# Substitutions in a minibinder against a Haliscomenobacter barrel protein

The site posed a problem of mixed chemistry. It offered backbone groups in need of hydrogen-bond partners, aromatic and aliphatic side chains to be shielded from water, and charges of both signs scattered among them. The target was an outer membrane protein beta-barrel domain-containing protein from Haliscomenobacter, possibly just one domain of it, and the binder was an 89-residue miniprotein.

Target sequence: MSNRIALTSLCLLIGLTVIAQNGSKWEFGVKAGLNYTGQHASGFPEFLGQDLNKIYNKTTTWDPGLSAGFQSKLRLSENFSLNADLLYNQRAYTSTTKDTSFSEVKLINRLHYLSLPVYGGLQLLPGLNVEIGVETSYFLDWTGKYQGNQIEPINRDAISDFDFGVAGGLSYRINKYLSLQGRYYRGLVNTMEVKFTDINGNELEGNTKFINHGVQLSLTVFPF

Starting binder: SILRRLADLLADDGALVFEVDDNVYLIKVPGRNPTRVVISEAMLKRLSDEKLDRLLAAIAERIRSADPSEIIRIYVDDDDNPAYDPFLQ

Here is the predicted structure of the unmutated complex.
């Protein structure tokens, strides 16, 4: 198993810790939040006169999920911080379809990740920071539901081991114990291995990515 | 409707069959990863009922014969692709 993206993120965190030897201050907190996420199909499939990315993107909508874990913050100056989180993240999406009774039904898909966001924070106003960084996520599991019942899981061999993307947003330090964060995430790598074929099994040429994207609203408690 | 005809063809397999859009179907057969089937709108308008039945039967057989570990999208082409014959294995 290759963990190079996760190792790269960890190495950046370790390197930032070493650089901060000039008397900078660490804070550690517990974070909980809500994700509102979806999947987006992108790329340039060489196919047959239909814009299948448009159909996927029209019928695939955002869905809520939970996030929980830890934040470490290193203040490098009065205005600049480096941060790393370790989060459990649910990234979900919903397919709206019709079943055989012609009723609209929703198929809820939830990807479960262990995520390592690494980001810088820059103070805009007292307590208010802009945050920009990257996020590496290790795939843990997939769960799906149809009409409240669990759908048989997707075989994990078809799901990418890692998700990677960019994140940006704002945070506000409410008081010495509490920080509220809003974050947008956009994935840069394919999350699913989908085989595109004709009816005879001949593989079609094309390069389509199915990426995670969404927003997170979270609260961090820094106990001391 | 095509949705019900696909569901009937795959009923013995225990499949769940959904219509995502007018010409796009999502099929989950137990023990297999999902399949999405896209049928050319032009073909649907031109095919006779007999040829449509044969097409849907071929789609069902392709799903049964596919590698169960793969997420597959099957694209059923129109008549403008001369290398493609929807009735061949």
């Amino acid at each position: 198993m290759s963990n190079r993206i996760a190792l790269t993120s960890l190495c950046l965190l370790i390197g930032l810790t070493v650089i901060a030897q000039n008397g900078s201050k660490w804070e550690f907190g517990v974070k909980a939040g809500l994700n509102y996420t979806g999947q987006h199909a992108s790329g340039f499939p060489e196919f047959l006169g239909q814009d299948l990315n448009k159909i996927y993107n029209k019928t695939t909508t955002w869905d809520p999920g939970l996030s929980a874990g830890f934040q470490s913050k290193l203040r490098l100056s009065e205005n600049f911080s480096l941060n790393a989180d370790l989060l459990y993240n649910q990234r979900a999406y919903t397919s709206t379809t019709k079943d055989t009774s012609f009723s609209e039904v929703k198929l809820i898909n939830r990807l479960h990740y262990l995520s390592l966001p690494v980001y810088g924070g820059l103070q805009l106003l007292p307590g208010l920071n802009v945050e920009i960084g990257v996020e590496t996520s290790y795939f843990l599991d997939w769960t799906g539901k149809y009409q409240g019942n669990q759908i048989e899981p997707i075989n994990r061999d078809a799901i990418s081991d890692f998700d990677f993307g960019v994140a940006g947003g704002l945070s506000y330090r409410i008081n010495k114990y509490l920080s509220l964060q809003g974050r947008y995430y956009r994935g840069l790598v394919n999350t699913m291995e989908v085989k595109f074929t004709d009816i005879n099994g001949n593989e079609l040429e094309g390069n389509t990515k199915f990426i995670n994207h969404g927003v997170q609203l979270s609260l961090t408690v820094f106990p001391f | 409707s095509i949705l019900r005809r696909l569901a009937d063809l795959l009923a013995d397999d225990g499949a769940l069959v959904f219509e995502v859009d007018d010409n796009v179907y999502l099929i989950k057969v137990p023990g297999r990863n999902p399949t999405r089937v896209v049928i050319s709108e032009a073909m649907l308008k031109r095919l006779s009922d007999e040829k449509l039945d044969r097409l849907l039967a071929a789609i069902a057989e392709r799903i049964r014969s596919a590698d169960p570990s793969e997420i597959i999208r099957i694209y059923v082409d129109d008549d403008d692709n001369p290398a493609y014959d929807p009735f061949l294995q």

All structures and binding outcomes here were computed, and none was measured in an assay. Each mutant was made from, and compared with, the best design so far, called the baseline.

## Val17 to Ala and Arg62 to Glu

Binder Val17, in the first strand, grazed target Lys98, Asp99 and Thr100. Binder Arg62, in the third helix, hydrogen-bonded to target Thr197 and lay against Ile199 and Gly201. With both substitutions, the binder was predicted to bind far less strongly, and the baseline stood.

The mutant could not be placed reliably on the target. Glutamate may have been repelled by nearby target Asp198, and alanine may have destabilized the strand, but the effects could not be separated.

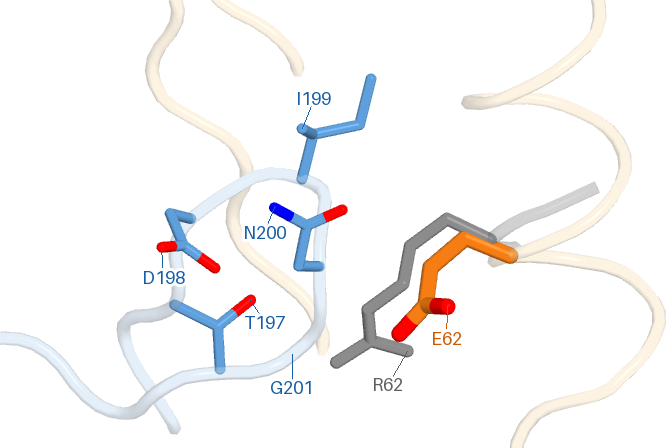
Arg62 to Glu, laid onto the earlier design's pose beside target Thr197, Asp198 and Ile199, with the old side chain gray, the new one orange and target residues blue. Throughout, dashed lines are the polar contacts of just the one model drawn; a bond that most other predictions lack is treated as absent in the text.

## Asp77 to Glu

Binder Asp77, in a loop, only brushed target Leu48. Predicted affinity came back flat, and the substitution was not kept.

Glutamate rested more fully against Leu48. Its extra methylene probably buried too little surface to matter.

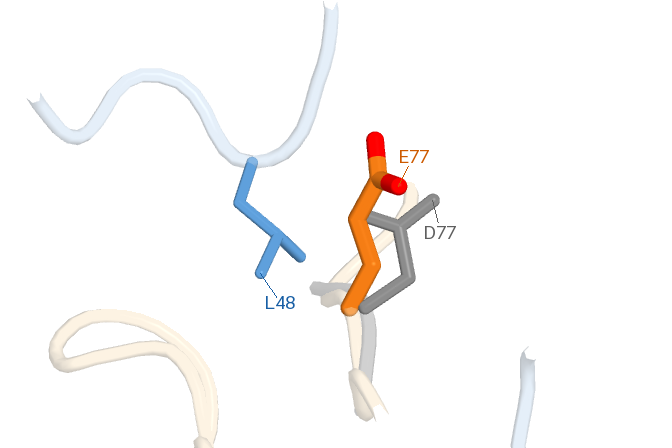
Asp77 to Glu beside target Leu48.

## Phe18 to Ile and Arg62 to Leu

The first-strand ring of binder Phe18 contacted target Thr97, Asp99, Val105, Leu107 and Tyr146, while binder Arg62 met target Thr197, Ile199 and Gly201. The predicted binding outlook for this pair was strongly negative, and it was discarded.

Ile18 reached only Thr97 and Tyr146, and Leu62 kept its packing but lost the hydrogen bond. Binder Ser1 and Leu3 also left target Phe102, and a few new contacts elsewhere did not compensate. Isoleucine was plausibly too small for the ring's pocket, although Leu62 may have shared the blame.

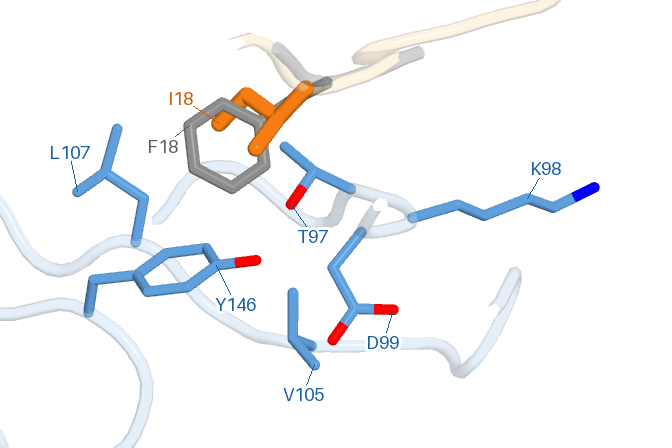
Phe18 to Ile among target Thr97, Asp99, Val105, Leu107 and Tyr146.

## Arg32 to Asp

Binder Arg32, in a loop, made only glancing contact with target Glu152. The computed consequence was that binding worsened sharply, so arginine stayed.

No dependable pose emerged. The charge reversal probably set one carboxylate against another, and it may have disturbed a loop in which binder Gly31 and Asn33 both hydrogen-bonded to the target. A residue with little direct contact could evidently still matter.

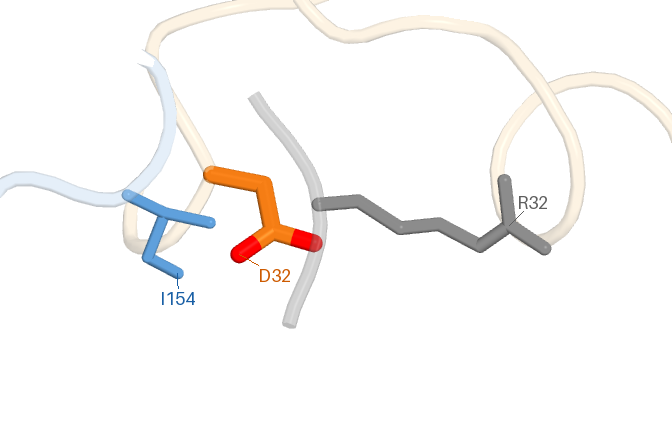
Arg32 to Asp near target Ile154.

## Val29 to Tyr and Ile71 to Ala

Binder Val29, in the same loop, skimmed target Glu152. Binder Ile71, in the fourth strand, nestled among target Ile154, Ala158, Met192 and Val194 and paired its backbone with Lys195. Edited this way, the binder was expected to bind less strongly, and the baseline was unchanged.

Tyr29 found no lasting partner. Ala71 preserved the backbone pairing, but its methyl group reached only Val194. An underfilled hydrophobic pocket was the likelier cause, though neither substitution was tested alone.

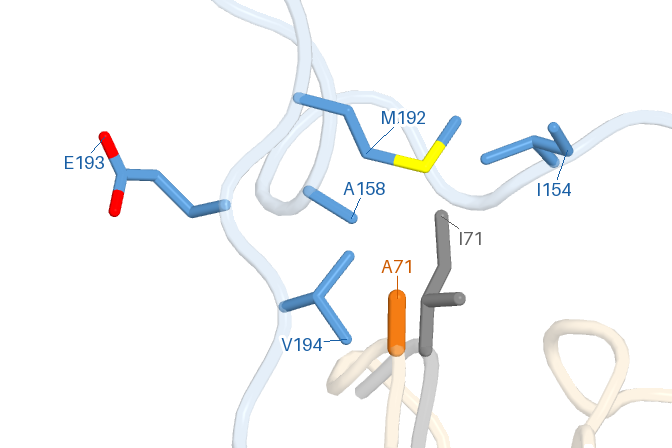
Ile71 to Ala among target Ile154, Ala158, Met192 and Val194.

## Pro30 to His and Val76 to Trp

Binder Pro30, in a loop, lay at the edge of target Glu152, and binder Val76, in the fourth strand, sat against target Ile199. Predicted affinity fell steeply, and both substitutions were dropped.

His30 gained packing and a hydrogen bond with Glu152, but Trp76 hardly reached Ile199, and binder Ile71 lost target Ile154. The indole may have been too bulky, or the loop may have needed proline's rigidity. The added hydrogen bond did not rescue the mutant.

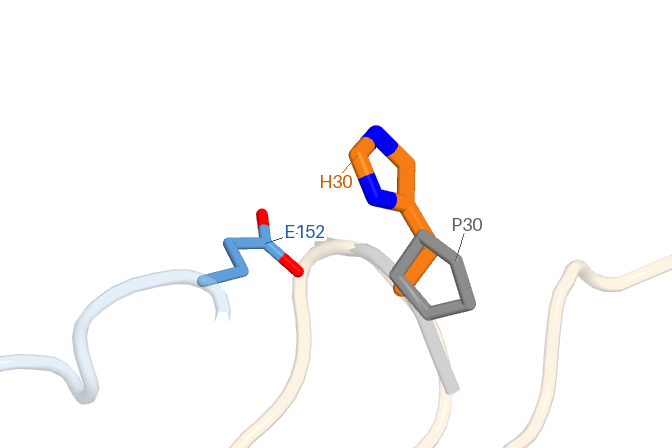
Pro30 to His beside target Glu152.

## Val38 to Thr

Binder Val38, in the third strand, leaned on target Leu52. The computed outlook for binding was neutral, and valine was retained.

Threonine made only light contact with target Gln50 and Leu52. It has nearly the shape of valine, and this position was probably exposed enough to tolerate a hydroxyl.

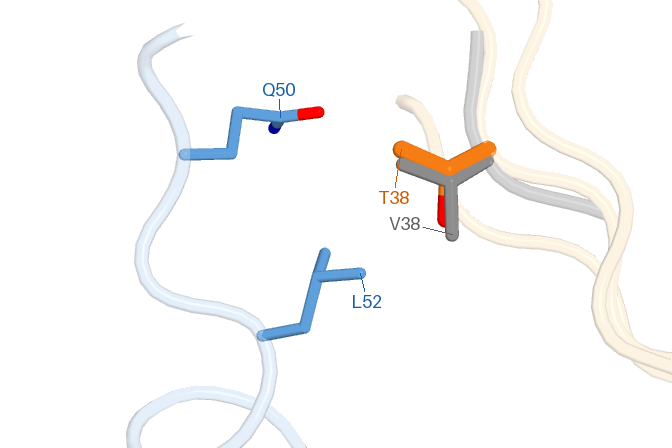
Val38 to Thr near target Gln50 and Leu52.

## Ser48 to Asn and Tyr75 to Val

Binder Ser48, in a loop, had no persistent target contact. Binder Tyr75, in the fourth strand, touched target Phe47, Leu48, Leu52, Phe196 and Leu204 and paired its backbone with Thr197. The modelled consequence was improved binding, and this mutant became the baseline.

Asn48 also stayed clear of the target. Val75 kept Phe47, Leu204 and the backbone pairing, while binder Arg62 lost its hydrogen bond to target Thr197. The shrinking set of contacts did not explain the gain. Valine's preference for strands, or relief of crowding, may have helped, but a contribution from Asn48 could not be excluded.

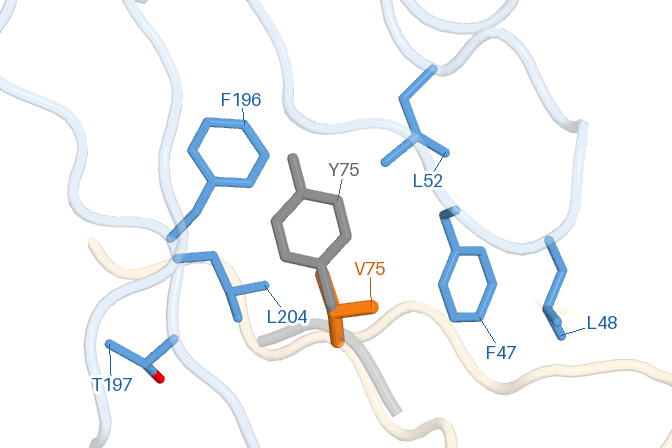
Tyr75 to Val among target Phe47, Leu48, Leu52, Phe196 and Leu204.

## Val29 to Leu and Arg73 to Tyr

Binder Val29 still grazed target Glu152. Binder Arg73, in the fourth strand, lay across target Val194, Phe196 and Phe210, with backbone hydrogen bonds to Lys195 and Thr197. So edited, the binder was predicted to bind more strongly, and both substitutions entered the baseline.

Leu29 made no stable target contact. Tyr73 kept the backbone bonds and packed with Phe44, Val194 and Phe196. Binder Arg62 regained its hydrogen bond, while binder Lys28 lost its salt bridge to target Glu152. An aromatic ring probably suited this nonpolar patch better than a charged guanidinium, although the pairing with Leu29 left the credit uncertain.

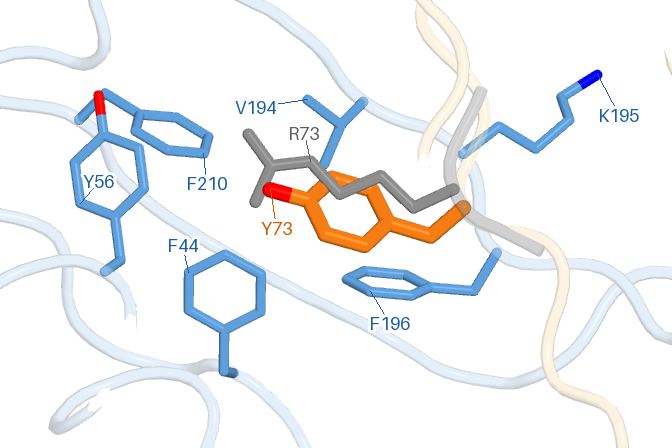
Arg73 to Tyr among target Phe44, Val194, Phe196 and Phe210.

## Asp77 to Glu on the updated baseline

Binder Asp77 now rested against target Leu48. Predicted affinity stayed level, and aspartate remained.

Glutamate made the same contact with the same charge, which presumably left little to distinguish them.

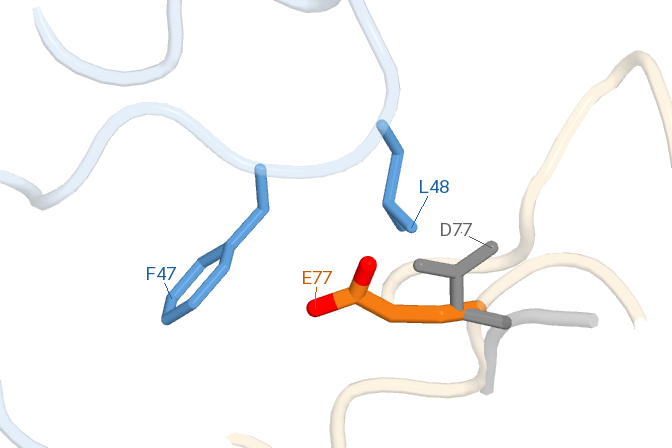
Asp77 to Glu near target Phe47 and Leu48.

## Leu16 to His

Binder Leu16, in the first strand, contacted target Tyr146. The predicted outlook was neutral, and the baseline stood.

Histidine also lay against Tyr146, suggesting that an imidazole could cover this ring about as well as an aliphatic chain. Binder Tyr84 lost a contact with target Asp198 at no evident cost.

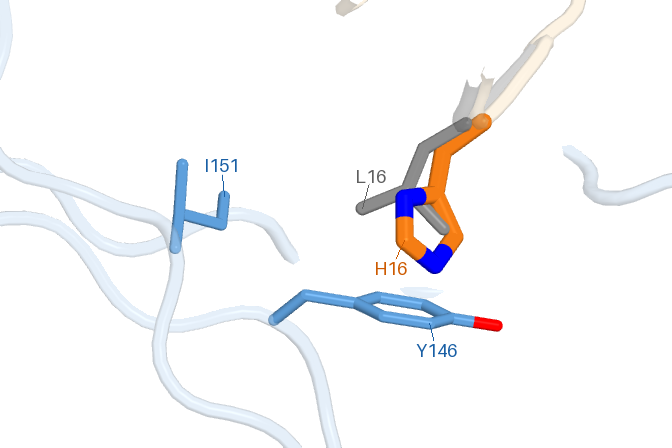
Leu16 to His near target Tyr146 and Ile151.

## Ala57 to Glu and Asp77 to Glu

Binder Ala57, in the third helix, had no regular target partner, and binder Asp77 touched target Leu48. As computed, binding held, and neither substitution was adopted.

Glu57 remained off the interface, probably in solvent, and Glu77 kept Leu48. The salt bridge from binder Lys28 to target Glu152 returned without apparent benefit.

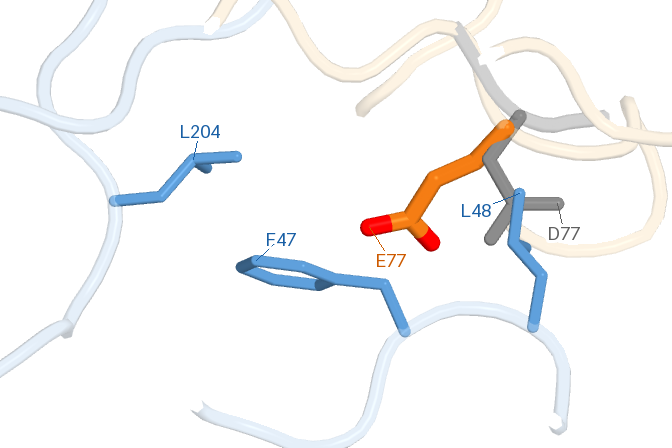
Asp77 to Glu near target Phe47, Leu48 and Leu204.

## Leu16 to His and Asp79 to Glu

Binder Leu16 sat against target Tyr146, while binder Asp79, in a loop, made no consistent contact. With these substitutions, the binder was expected to bind about as strongly, so the baseline was kept.

His16 again preserved the Tyr146 contact. Glu79 just reached target Leu48, probably too lightly to count.

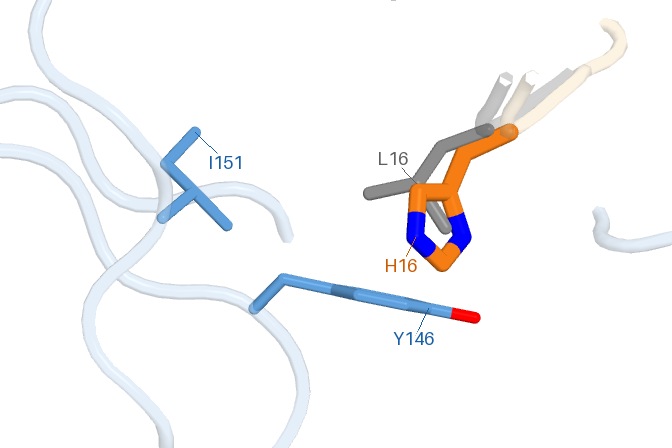
Leu16 to His with target Tyr146 and Ile151.

## Asp77 to Glu and Gln89 to Glu

Binder Asp77 adjoined target Leu48, and the binder's C-terminal Gln89 had no settled contact. Predicted affinity showed no clear movement, and the pair was set aside.

Glu77 kept Leu48, Glu89 stayed free, and binder Tyr84 lost target Asp198. The added charge was presumably too remote to be felt.

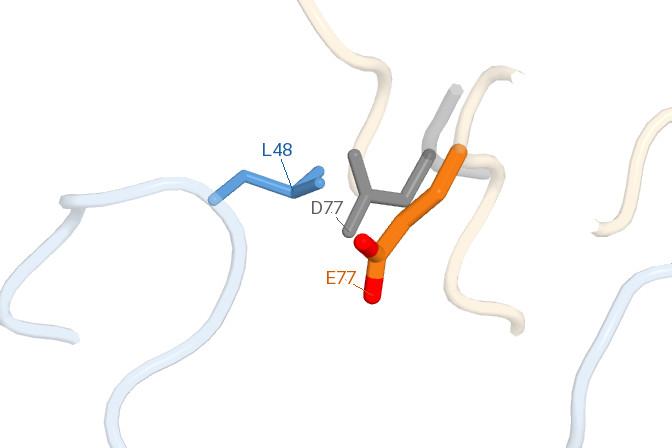
Asp77 to Glu next to target Leu48.

## Glu70 to Asp

Binder Glu70, just before the fourth strand, formed a salt bridge with target Lys195. The modelled outlook was neither better nor worse, and glutamate stayed.

Aspartate kept the bridge and also packed against the lysine, whose flexibility probably accommodated the shorter acid. The binder's Lys28 salt bridge reappeared and its Tyr84 contact lapsed.

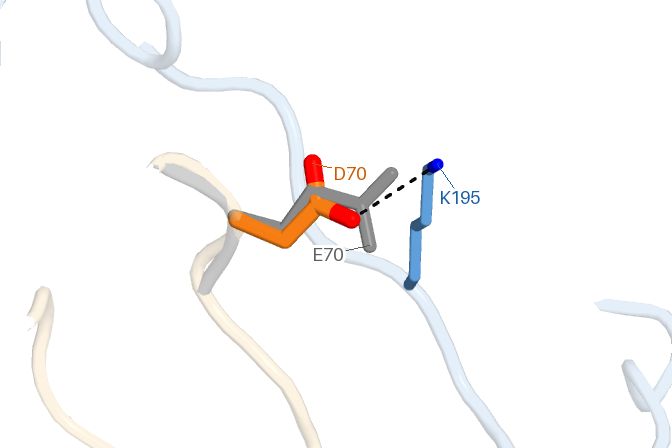
Glu70 to Asp beside target Lys195.

## Arg36 to Ile

Binder Arg36, in the third strand, lightly touched target Tyr56. The predicted consequence was improved binding, and the mutant became the baseline.

Ile36 had no steady contact of its own, so the benefit was probably indirect. Binder Tyr73 gained target Leu52, the binder's Lys28 salt bridge returned, and its Tyr84 contact was lost. Those last two shifts had also accompanied neutral mutants. More plausibly, the beta-branched isoleucine steadied the sheet or let Tyr73 settle into the hydrophobic patch.

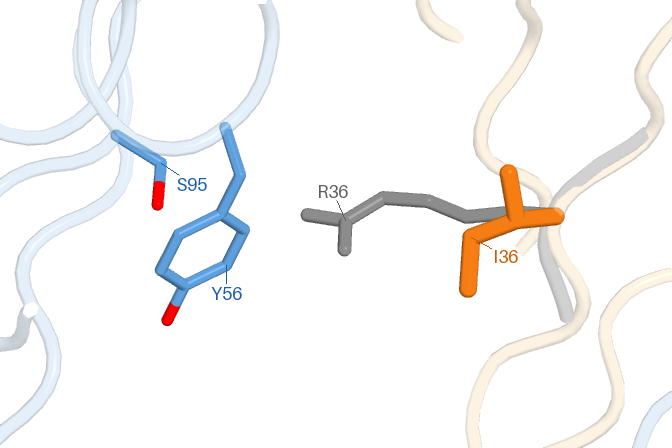
Arg36 to Ile near target Tyr56 and Ser95.

## Arg4 to Asn and Ile39 to Lys

Binder Arg4, in the first helix, hydrogen-bonded to the backbone of target Thr100. Binder Ile39, in the third strand, skirted target Leu48 and Gln50. Carrying both substitutions, the binder was predicted to bind about as strongly, and the baseline stood.

Asn4 kept the hydrogen bond, which apparently did not require arginine, and Lys39 remained peripheral. New contacts from binder Asn23 to target Gln50 and binder Ala58 to target Ile199 brought no net gain.

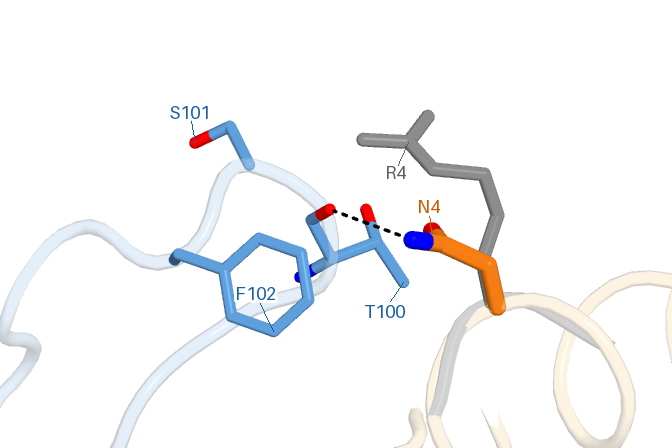
Arg4 to Asn beside target Thr100, Ser101 and Phe102.

## The final design

The best design carried Val29 to Leu, Arg36 to Ile, Ser48 to Asn, Arg73 to Tyr and Tyr75 to Val. Its interface was modelled with confidence, and its predicted binding was far better than that of the starting binder.

Final binder: SILRRLADLLADDGALVFEVDDNVYLIKLPGRNPTIVVISEAMLKRLNDEKLDRLLAAIAERIRSADPSEIIYIVVDDDDNPAYDPFLQ

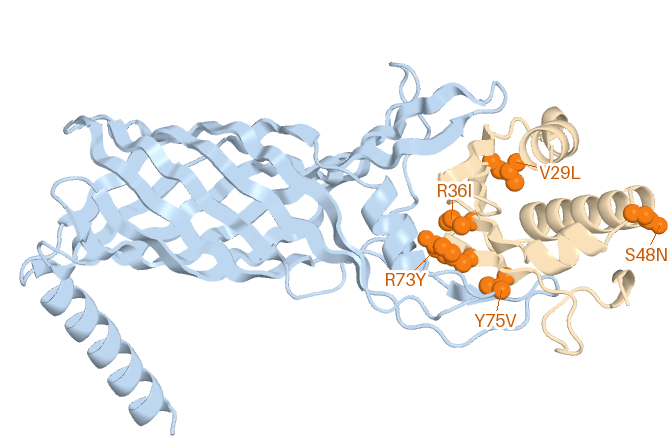
The whole final complex, with the target pale blue, the binder pale orange and side chains that differ from the start as orange spheres.

## What the predictions favored at this site

The predictions favored two binder strands pairing with the target backbone, the fourth at Lys195 and Thr197 and the first at Lys98. Along the fourth strand, the best design had a branched hydrophobe at binder position 71 for target Ile154, Ala158, Met192 and Val194, an aromatic ring at 73 for Phe44, Leu52, Val194 and Phe196, and a compact hydrophobe at 75 for Phe47, Leu48 and Leu204. On the first strand, Phe18 covered target Val105, Leu107 and Tyr146. These preferences were inferred from double mutants, so each remained tentative.

Around that core, the predictions favored a positive charge at binder position 32 over a negative one, and isoleucine over arginine at 36. Either acid served at 70 opposite target Lys195, and binder positions 4, 16, 38, 39, 57, 77, 79 and 89 tolerated the substitutions tried.

The clearest thing to avoid was aspartate at binder position 32, near target Glu152. Shrinking binder Phe18 or Ile71, replacing Arg62 or Pro30, and enlarging Val76 each featured in a pair with weaker predicted binding. Overall, the predictions favored side chains matched in size and polarity to their patch, and extra contacts alone were a poor guide.